A nanobody against a DUF4286 family protein

The starting design is a 119-residue nanobody (VHH) that sits against strands and neighbouring helices of its target, a DUF4286 family protein from Bacteroidota. Every structure and binding outcome here is a computational prediction, and none comes from an assay.

Target sequence: MIIYNTTFSVPKKLQEAFIDFIRDEYIPLSIQNNLLVEPRLTRVFSMDENGDTSYALEFKVFTIEALEQWNSTTGKELRLLISSKFGQEIQGFATLLHTVEL

Starting design: EVQLVESGGGLVKPGGSLRLSCAASGFTISYYALFWFRQAPGKEREFVSAIDAFGFTKYADSVKGRFTISRDNAKNSLYLQMNSLRAEDTAVYYCVTVNILEDDPPLYWGQGTLVTVSS

Predicted complex (target, then binder):
Amino acid sequence: MIIYNTTFSVPKKLQEAFIDFIRDEYIPLSIQNNLLVEPRLTRVFSMDENGDTSYALEFKVFTIEALEQWNSTTGKELRLLISSKFGQEIQGFATLLHTVEL
Amino acid sequence: EVQLVESGGGLVKPGGSLRLSCAASGFTISYYALFWFRQAPGKEREFVSAIDAFGFTKYADSVKGRFTISRDNAKNSLYLQMNSLRAEDTAVYYCVTVNILEDDPPLYWGQGTLVTVSS
């Protein structure tokens, strides 16, 4: 099991619009083809009230091949949609995690 | 042998443009996050831009709107389009790669290419 994590850096003035976009557009589009599942959005705790806020959006995916398929189509569309809506004010960066069984 | 070779540096007037390239050999960049860093004389190395294996990009505030990072996995190459260059952009520019599928992956650094912005 692989976790596809994207960390977004979000200016305070855009936080509400970002959360609405994630809930109403990004997540529904991300999961519609059943390659990514179990979305989870978290906010990184920070003491700097004047800086950008980091949000981590995680999905589970079974294989690298499924993630590549998703990214070449849906992922590409979503990056264009982010750029159309927010320009360069919201930037993301993706990381891969393995689930460690406890 | 793993190699990263930067090119495209040179002397340019303020307001000008340059396109930097980084050609990778000995590995494929498909699962690598790719970065540009720079170091001006007497200063610490600083982040310029990144493009991850999935196509997300990041930029330092000082270069947003002027620089564009891109990758071409088919050509095994990373690029930096630099527009509206300023004197403070003068530095040695390095490409850096990280394999995203490894735990604690080593960094691979190129030798650098010099960009001089001067009248």

Residues are numbered sequentially along each chain, without an antibody numbering scheme. The binder's CDR2 loop supplies much of the interface: Phe54 and Phe56 lie between target strand and helix residues, while Asp52 hydrogen-bonds to the target backbone. Binder residues Ala33, Phe35, Ala50, Asp52 and Lys58 gather around target Phe93. From CDR1, Tyr31 reaches a target helix, and from CDR3, Ile100 rests on target Leu96. Each variant is compared with the parent sequence, meaning the best design up to that point.

The predicted outcome of D52Y is a large loss of binding. Binder Asp52 lies against target Phe93 and hydrogen-bonds to the backbone of Ala94, whereas with tyrosine no reliable pose emerges. The ring is probably too bulky for a short polar contact so close to the target strand. Asp52 stays.

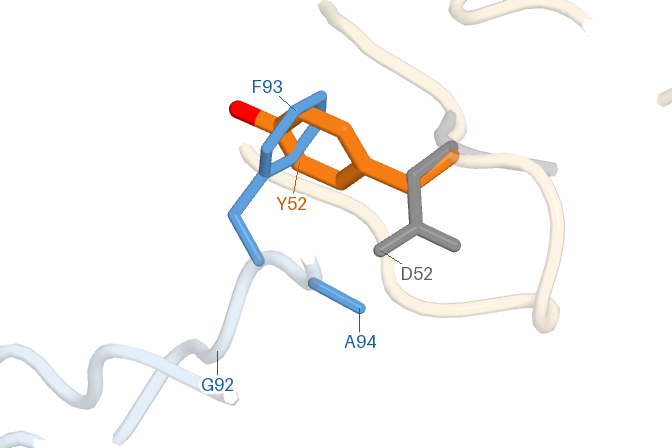
D52Y is laid onto the parent's pose, with the old side chain gray, the new one orange, and target Gly92, Phe93 and Ala94 blue. Here and below, any dashes link polar atoms that lie close in one sampled model; some don't hold up in repeat predictions, and the text doesn't count them.

After Y31V, the binder is expected to hold the target more loosely than the parent sequence does. Tyr31 leans on target Ile64 and hydrogen-bonds to Glu68, and the valine variant cannot be placed with confidence. Valine has neither the reach nor the hydroxyl of tyrosine, which may explain the loss. The change is dropped.

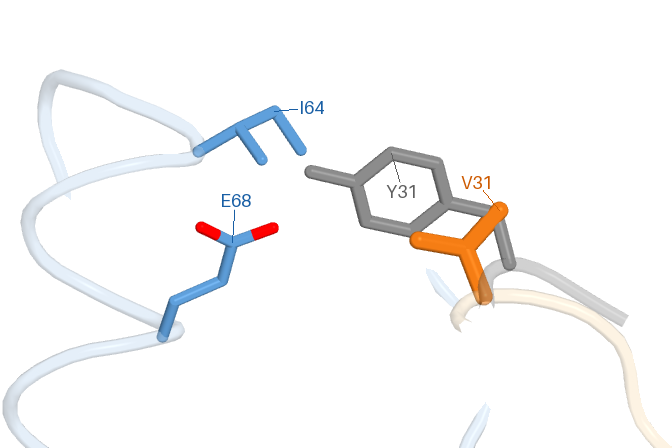
Y31V is overlaid on the parent's pose beside target Ile64 and Glu68.

F54K, placed in the parent sequence, shifts predicted binding sharply for the worse. Binder Phe54 nestles among target Tyr4, Leu67, Asn71, Ala94 and Leu96, and its backbone hydrogen-bonds to Asn71 and Arg79. The lysine variant has no dependable pose. Burying a charge in this largely hydrophobic patch is likely to be costly, and Phe54 is retained.

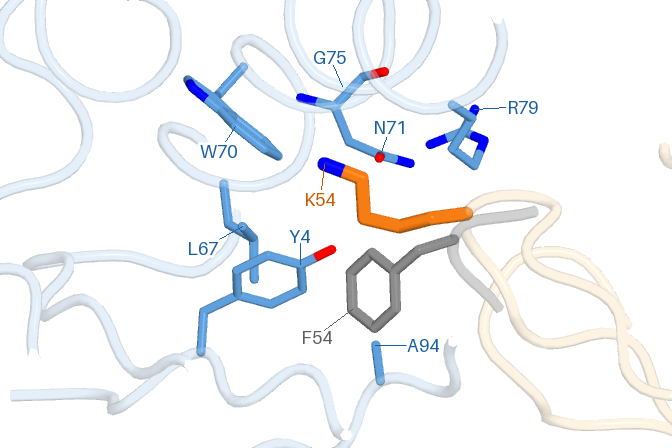
F54K is overlaid on the parent's pose among target Tyr4, Leu67, Asn71, Arg79 and Ala94.

F35Y is predicted to be neutral for binding. Phe35 in CDR1 rests against target Phe93, which tyrosine only grazes. Close contact here seems to matter little, and the parent sequence stands.

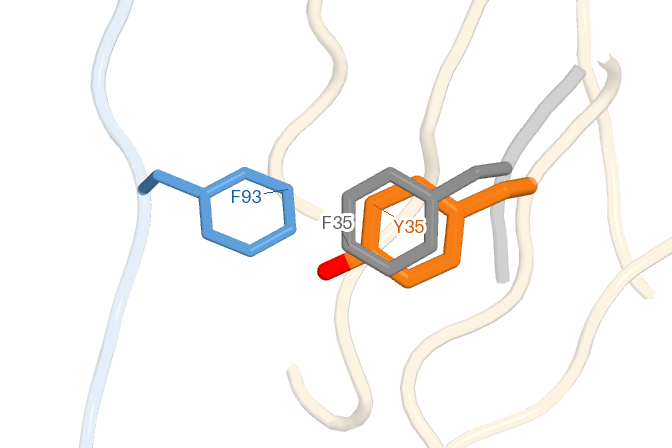
F35Y is shown beside target Phe93.

The computed consequence of F56W is strengthened binding. Binder Phe56 touches target Thr6, Arg79, Gly92 and Ala94. Tryptophan gives up Ala94, keeps the others, extends to Phe8, Tyr26, Ile82 and Phe93, and hydrogen-bonds to target Tyr4. Its larger ring system appears to fill the space between strands and helices more fully, while offering an NH donor that phenylalanine lacks. F56W is carried forward.

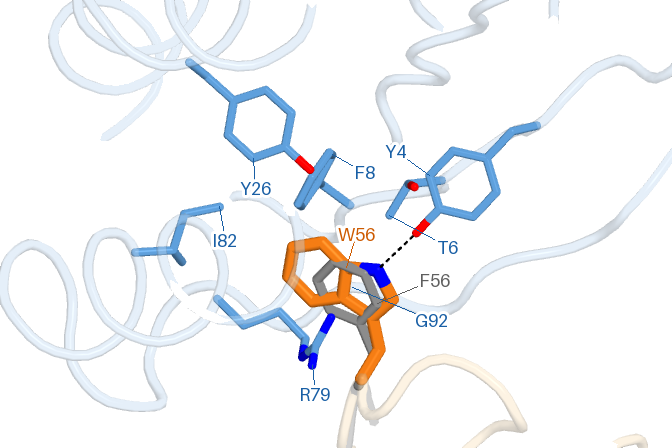
F56W is shown among target Tyr4, Thr6, Phe8, Tyr26, Arg79, Ile82 and Gly92.

The outcome of D52Y, now alongside Trp56, is a large predicted loss of binding. Asp52 still meets target Phe93 and the Ala94 backbone in the parent sequence, and replacing it again leaves the pose uncertain. The broader contacts of Trp56 apparently cannot compensate, so the change is discarded.

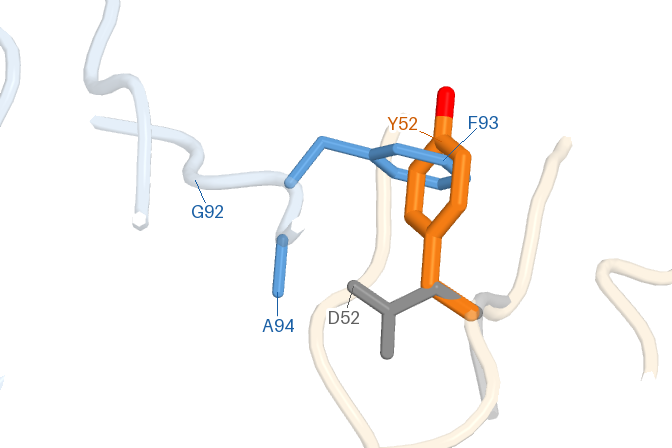
D52Y is overlaid on the parent's pose near target Gly92, Phe93 and Ala94.

After S30K/F54W, the binder is predicted to grip the target more tightly than the parent sequence does. Ser30 in CDR1 has no lasting target contact, while lysine forms a salt bridge with target Glu68. At binder position 54, tryptophan keeps the backbone hydrogen bonds and the packing against target Tyr4, Leu67, Asn71 and Leu96, trading Ala94 for Glu68. Either the charge pair or the larger aromatic surface could help, and this variant cannot separate them. Both changes enter the parent sequence.

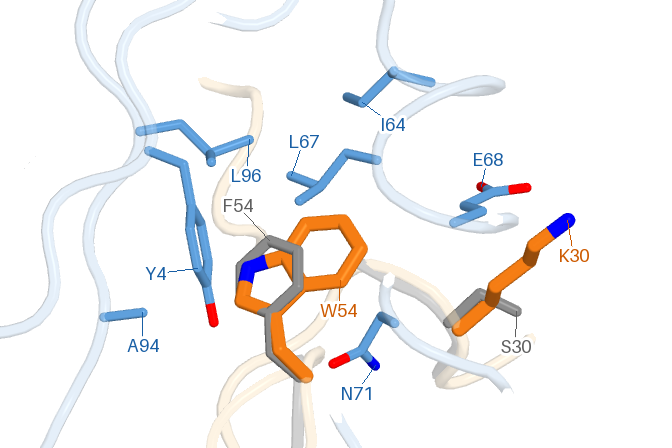
S30K/F54W is shown with target Tyr4, Ile64, Leu67, Glu68, Asn71, Ala94 and Leu96.

Y31G is computed to be unfavorable for binding. Tyr31 lies against target Ile64 and Glu68 and hydrogen-bonds to the latter, and glycine maintains none of this. Binder Trp54 picks up target Ala94, but that does not offset the loss. Together with Y31V, this suggests that the target helix is best met by a long side chain able to pack and hydrogen-bond. Tyr31 stays.

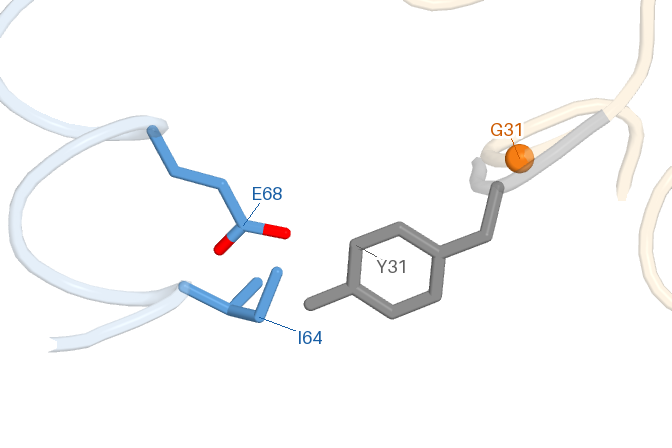
Y31G is shown beside target Ile64 and Glu68.

A33D, introduced into the parent sequence, shifts predicted binding strongly for the better. At this CDR1 position both alanine and aspartate touch target Phe93, and no new hydrogen bond or salt bridge to the target appears. The contacts therefore do not explain the gain. A33D is carried forward.

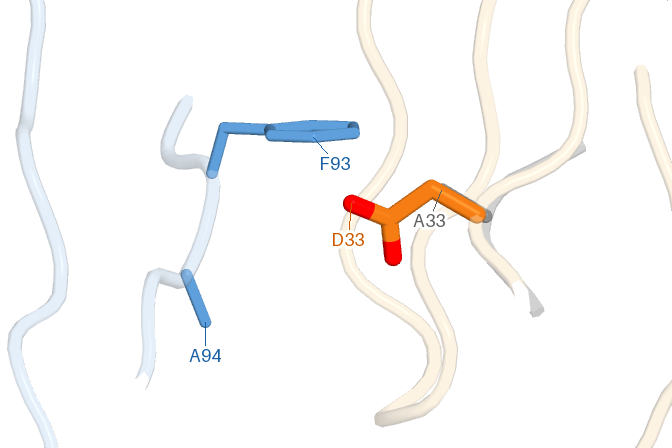
A33D is shown with target Phe93 and Ala94.

The modelled consequence of W56I is weakened binding. Of the target residues surrounding Trp56, isoleucine reaches only Gly92, and the hydrogen bond to target Tyr4 disappears. Elsewhere, binder Tyr59 gains packing against target Gln91. Since both isoleucine and phenylalanine fare worse than tryptophan, the site seems to reward size and perhaps hydrogen bonding, beyond hydrophobicity alone. Trp56 is retained.

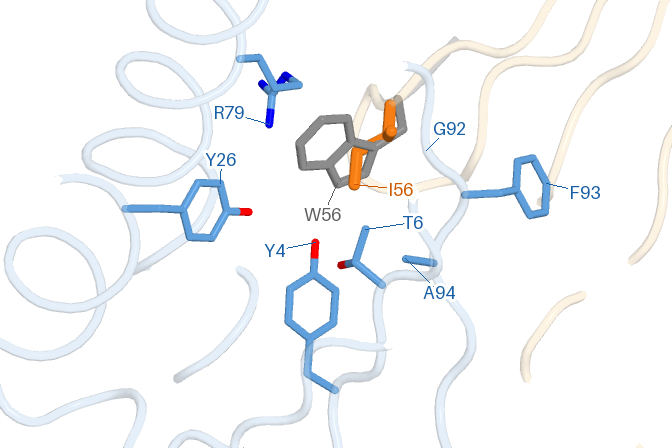
W56I is shown among target Tyr4, Thr6, Tyr26, Arg79, Gly92, Phe93 and Ala94.

The predicted outcome of D52Y in the parent sequence that now carries Asp33 is a large loss of binding. Aspartate's contacts with target Phe93 and Ala94 once more give way to an unresolved pose. The same result in three backgrounds points to a local misfit of tyrosine. Asp52 remains.

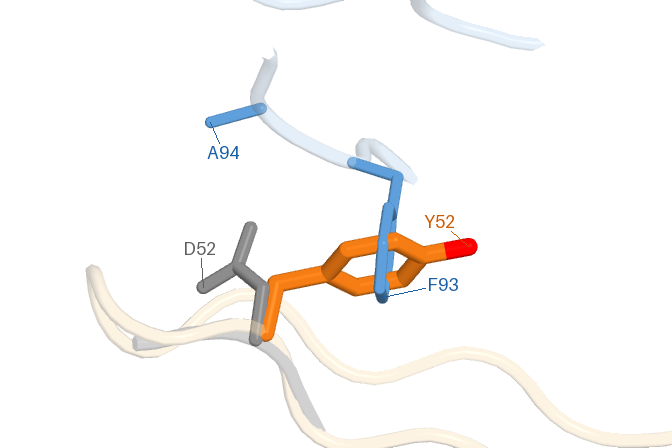
D52Y is overlaid on the parent's pose beside target Phe93 and Ala94.

After K30V, the binder is expected to hold on about as tightly as the parent sequence does. Valine loses the salt bridge to target Glu68 and makes no stable contact in its place. That bridge thus seems to contribute little, as is common for charge pairs exposed to water. By inference, F54W may have supplied the gain in S30K/F54W, although it is not tested alone. Lys30 stays.

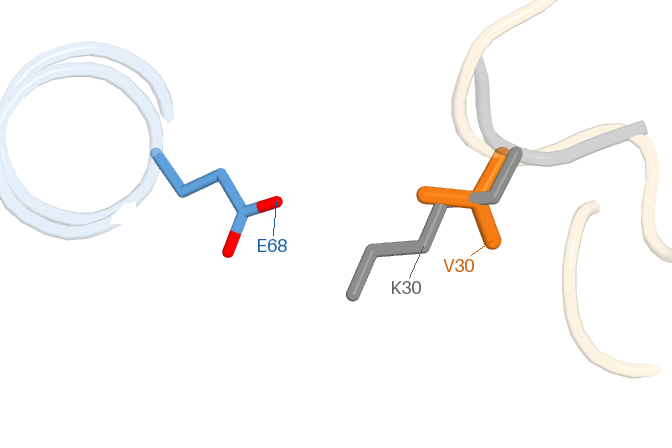
K30V is shown beside target Glu68.

I51N/D52E, placed in the parent sequence, moves computed binding far in the unfavorable direction. Binder Ile51 only brushes target Phe93, and asparagine makes no persistent contact. Glu52 keeps both Phe93 and the backbone hydrogen bond to target Ala94, and adds packing on Ala94. Nearby, however, binder Asp33 and Ala50 lose Phe93, and Trp54 exchanges target Ile64 for Ala94. The longer acid may displace its neighbours, or the polar asparagine may unsettle CDR2. Neither change can be blamed alone, and both are dropped.

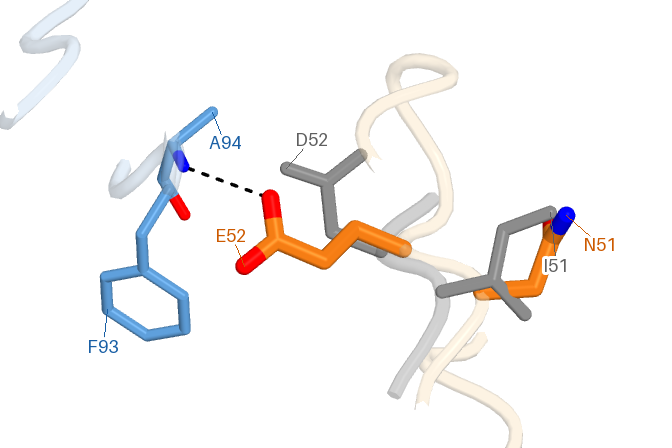
I51N/D52E is shown with target Phe93 and Ala94.

D33L is predicted to be strongly unfavorable for binding. Leucine loses aspartate's contact with target Phe93, binder Ala50 also leaves that ring, and Tyr31 no longer packs against target Glu68. New contacts, from binder Trp54 to target Ala94 and from the backbone of binder Phe67 to target Gln88, do not make up for this. A hydrophobic residue might seem a natural partner for phenylalanine, but alanine and aspartate both maintain the contact, suggesting that leucine is too bulky here. Asp33 is retained.

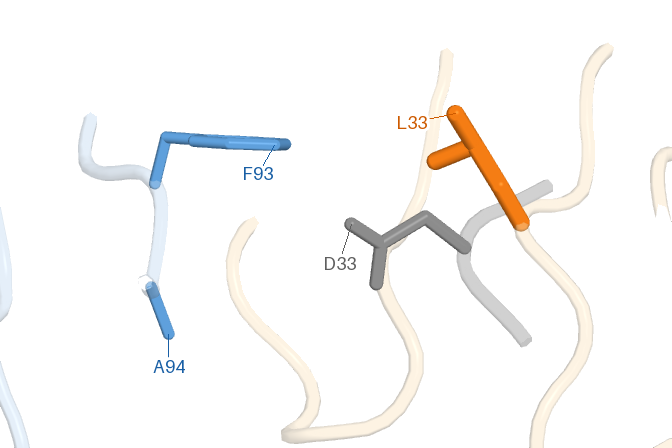
D33L is shown with target Phe93 and Ala94.

The expected consequence of K58Y is preserved binding. Lys58 in CDR2 lies along target Phe93, whereas tyrosine rests on target Ser9 and Gln91. One set of contacts seems to substitute for the other, and the parent sequence is unchanged.

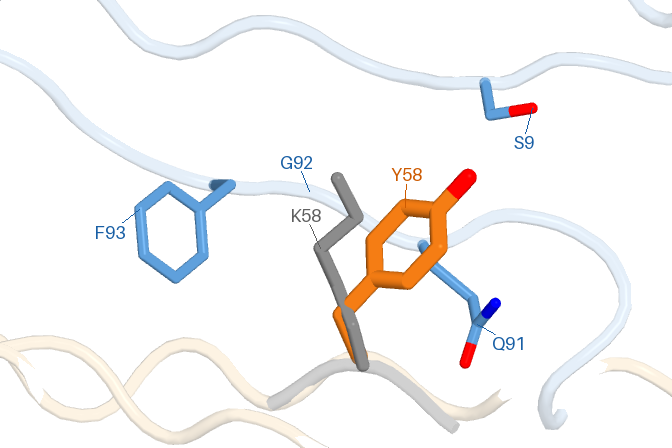
K58Y is shown among target Ser9, Gln91, Gly92 and Phe93.

The outcome of Y59G is no real change in predicted binding. Removing this CDR2 side chain gives up packing against target Gln88, but the backbone hydrogen bond to target Gln91 survives. The position may work mainly through its backbone, which glycine still provides. Tyr59 stays.

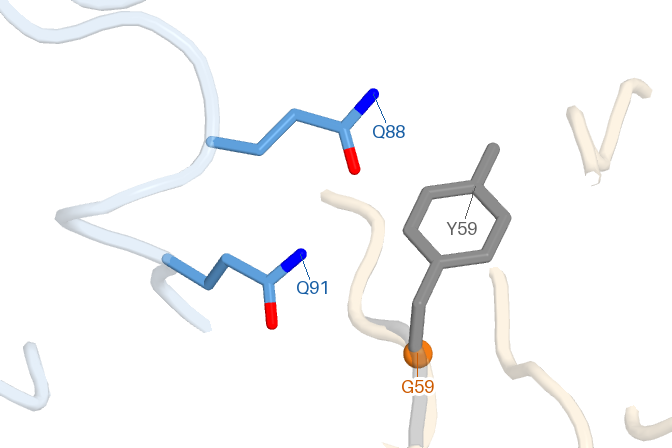
Y59G is shown beside target Gln88 and Gln91.

After L101S, the modelled binder holds the target far more loosely than the parent sequence does. Leu101 in CDR3 makes only glancing contact with target Ile64 and Leu96. Serine has no consistent contact, and binder Trp54 gains target Ala94. These small differences do not account for so large a loss. Leucine might support the shape of the binding loops, but that is conjecture. The change is discarded.

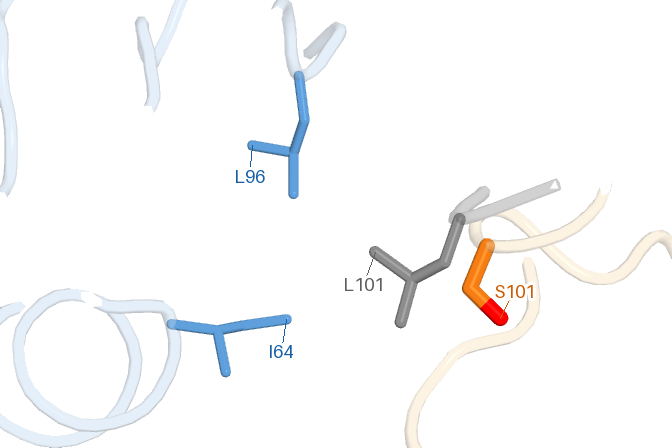
L101S is shown with target Ile64 and Leu96.

Y31I/D52G is computed to be strongly unfavorable for binding. It removes both the binder tyrosine that meets target Ile64 and Glu68 and the aspartate that meets target Phe93 and Ala94, and no trustworthy pose results. Losing hydrogen-bonding side chains in both CDR1 and CDR2 is a plausible cause, though the share of each is unknown. Neither change is kept.

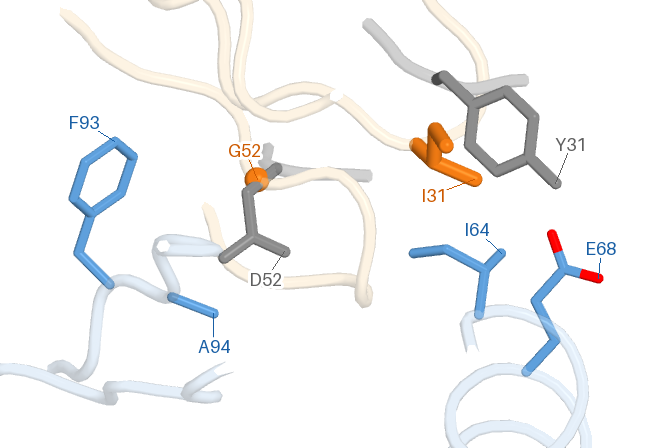
Y31I/D52G is overlaid on the parent's pose with target Ile64, Glu68, Phe93 and Ala94.

The best design of the series carries S30K/A33D/F54W/F56W. It is predicted to bind far better than the starting design, and its interface is modelled with confidence.

Final design: EVQLVESGGGLVKPGGSLRLSCAASGFTIKYYDLFWFRQAPGKEREFVSAIDAWGWTKYADSVKGRFTISRDNAKNSLYLQMNSLRAEDTAVYYCVTVNILEDDPPLYWGQGTLVTVSS

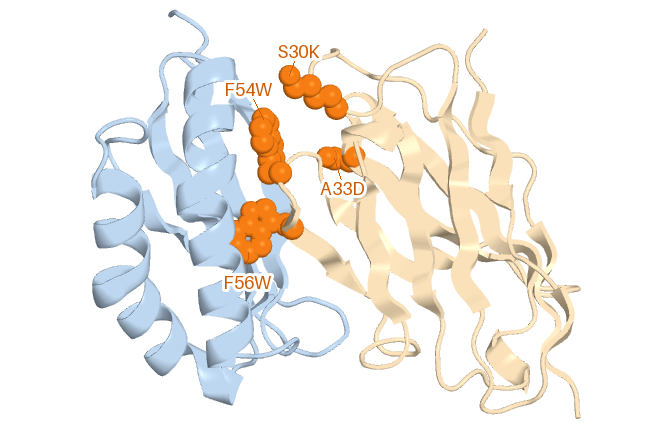
The whole final complex is shown with the target pale blue, the binder pale orange, and the side chains that differ from the start as orange spheres.

Against this target, the predictions favor large aromatic side chains in CDR2. Tryptophan at binder position 56 spans target strand and helix residues and hydrogen-bonds to Tyr4, while an aromatic residue at 54, tryptophan in the best design, covers the patch around target Leu67 and Leu96. Beside target Phe93 they favor short aspartates at binder positions 33 and 52, the latter bonding to the Ala94 backbone. They also favor keeping binder Tyr31 against target Ile64 and Glu68, and binder Leu101 despite its light contact. Binder positions 30, 35, 58 and 59 tolerate the replacements tried. The changes to avoid, on these predictions, are lysine at 54, smaller side chains at 31 or 56, serine at 101, and bulky residues next to target Phe93 such as leucine at 33 or tyrosine at 52.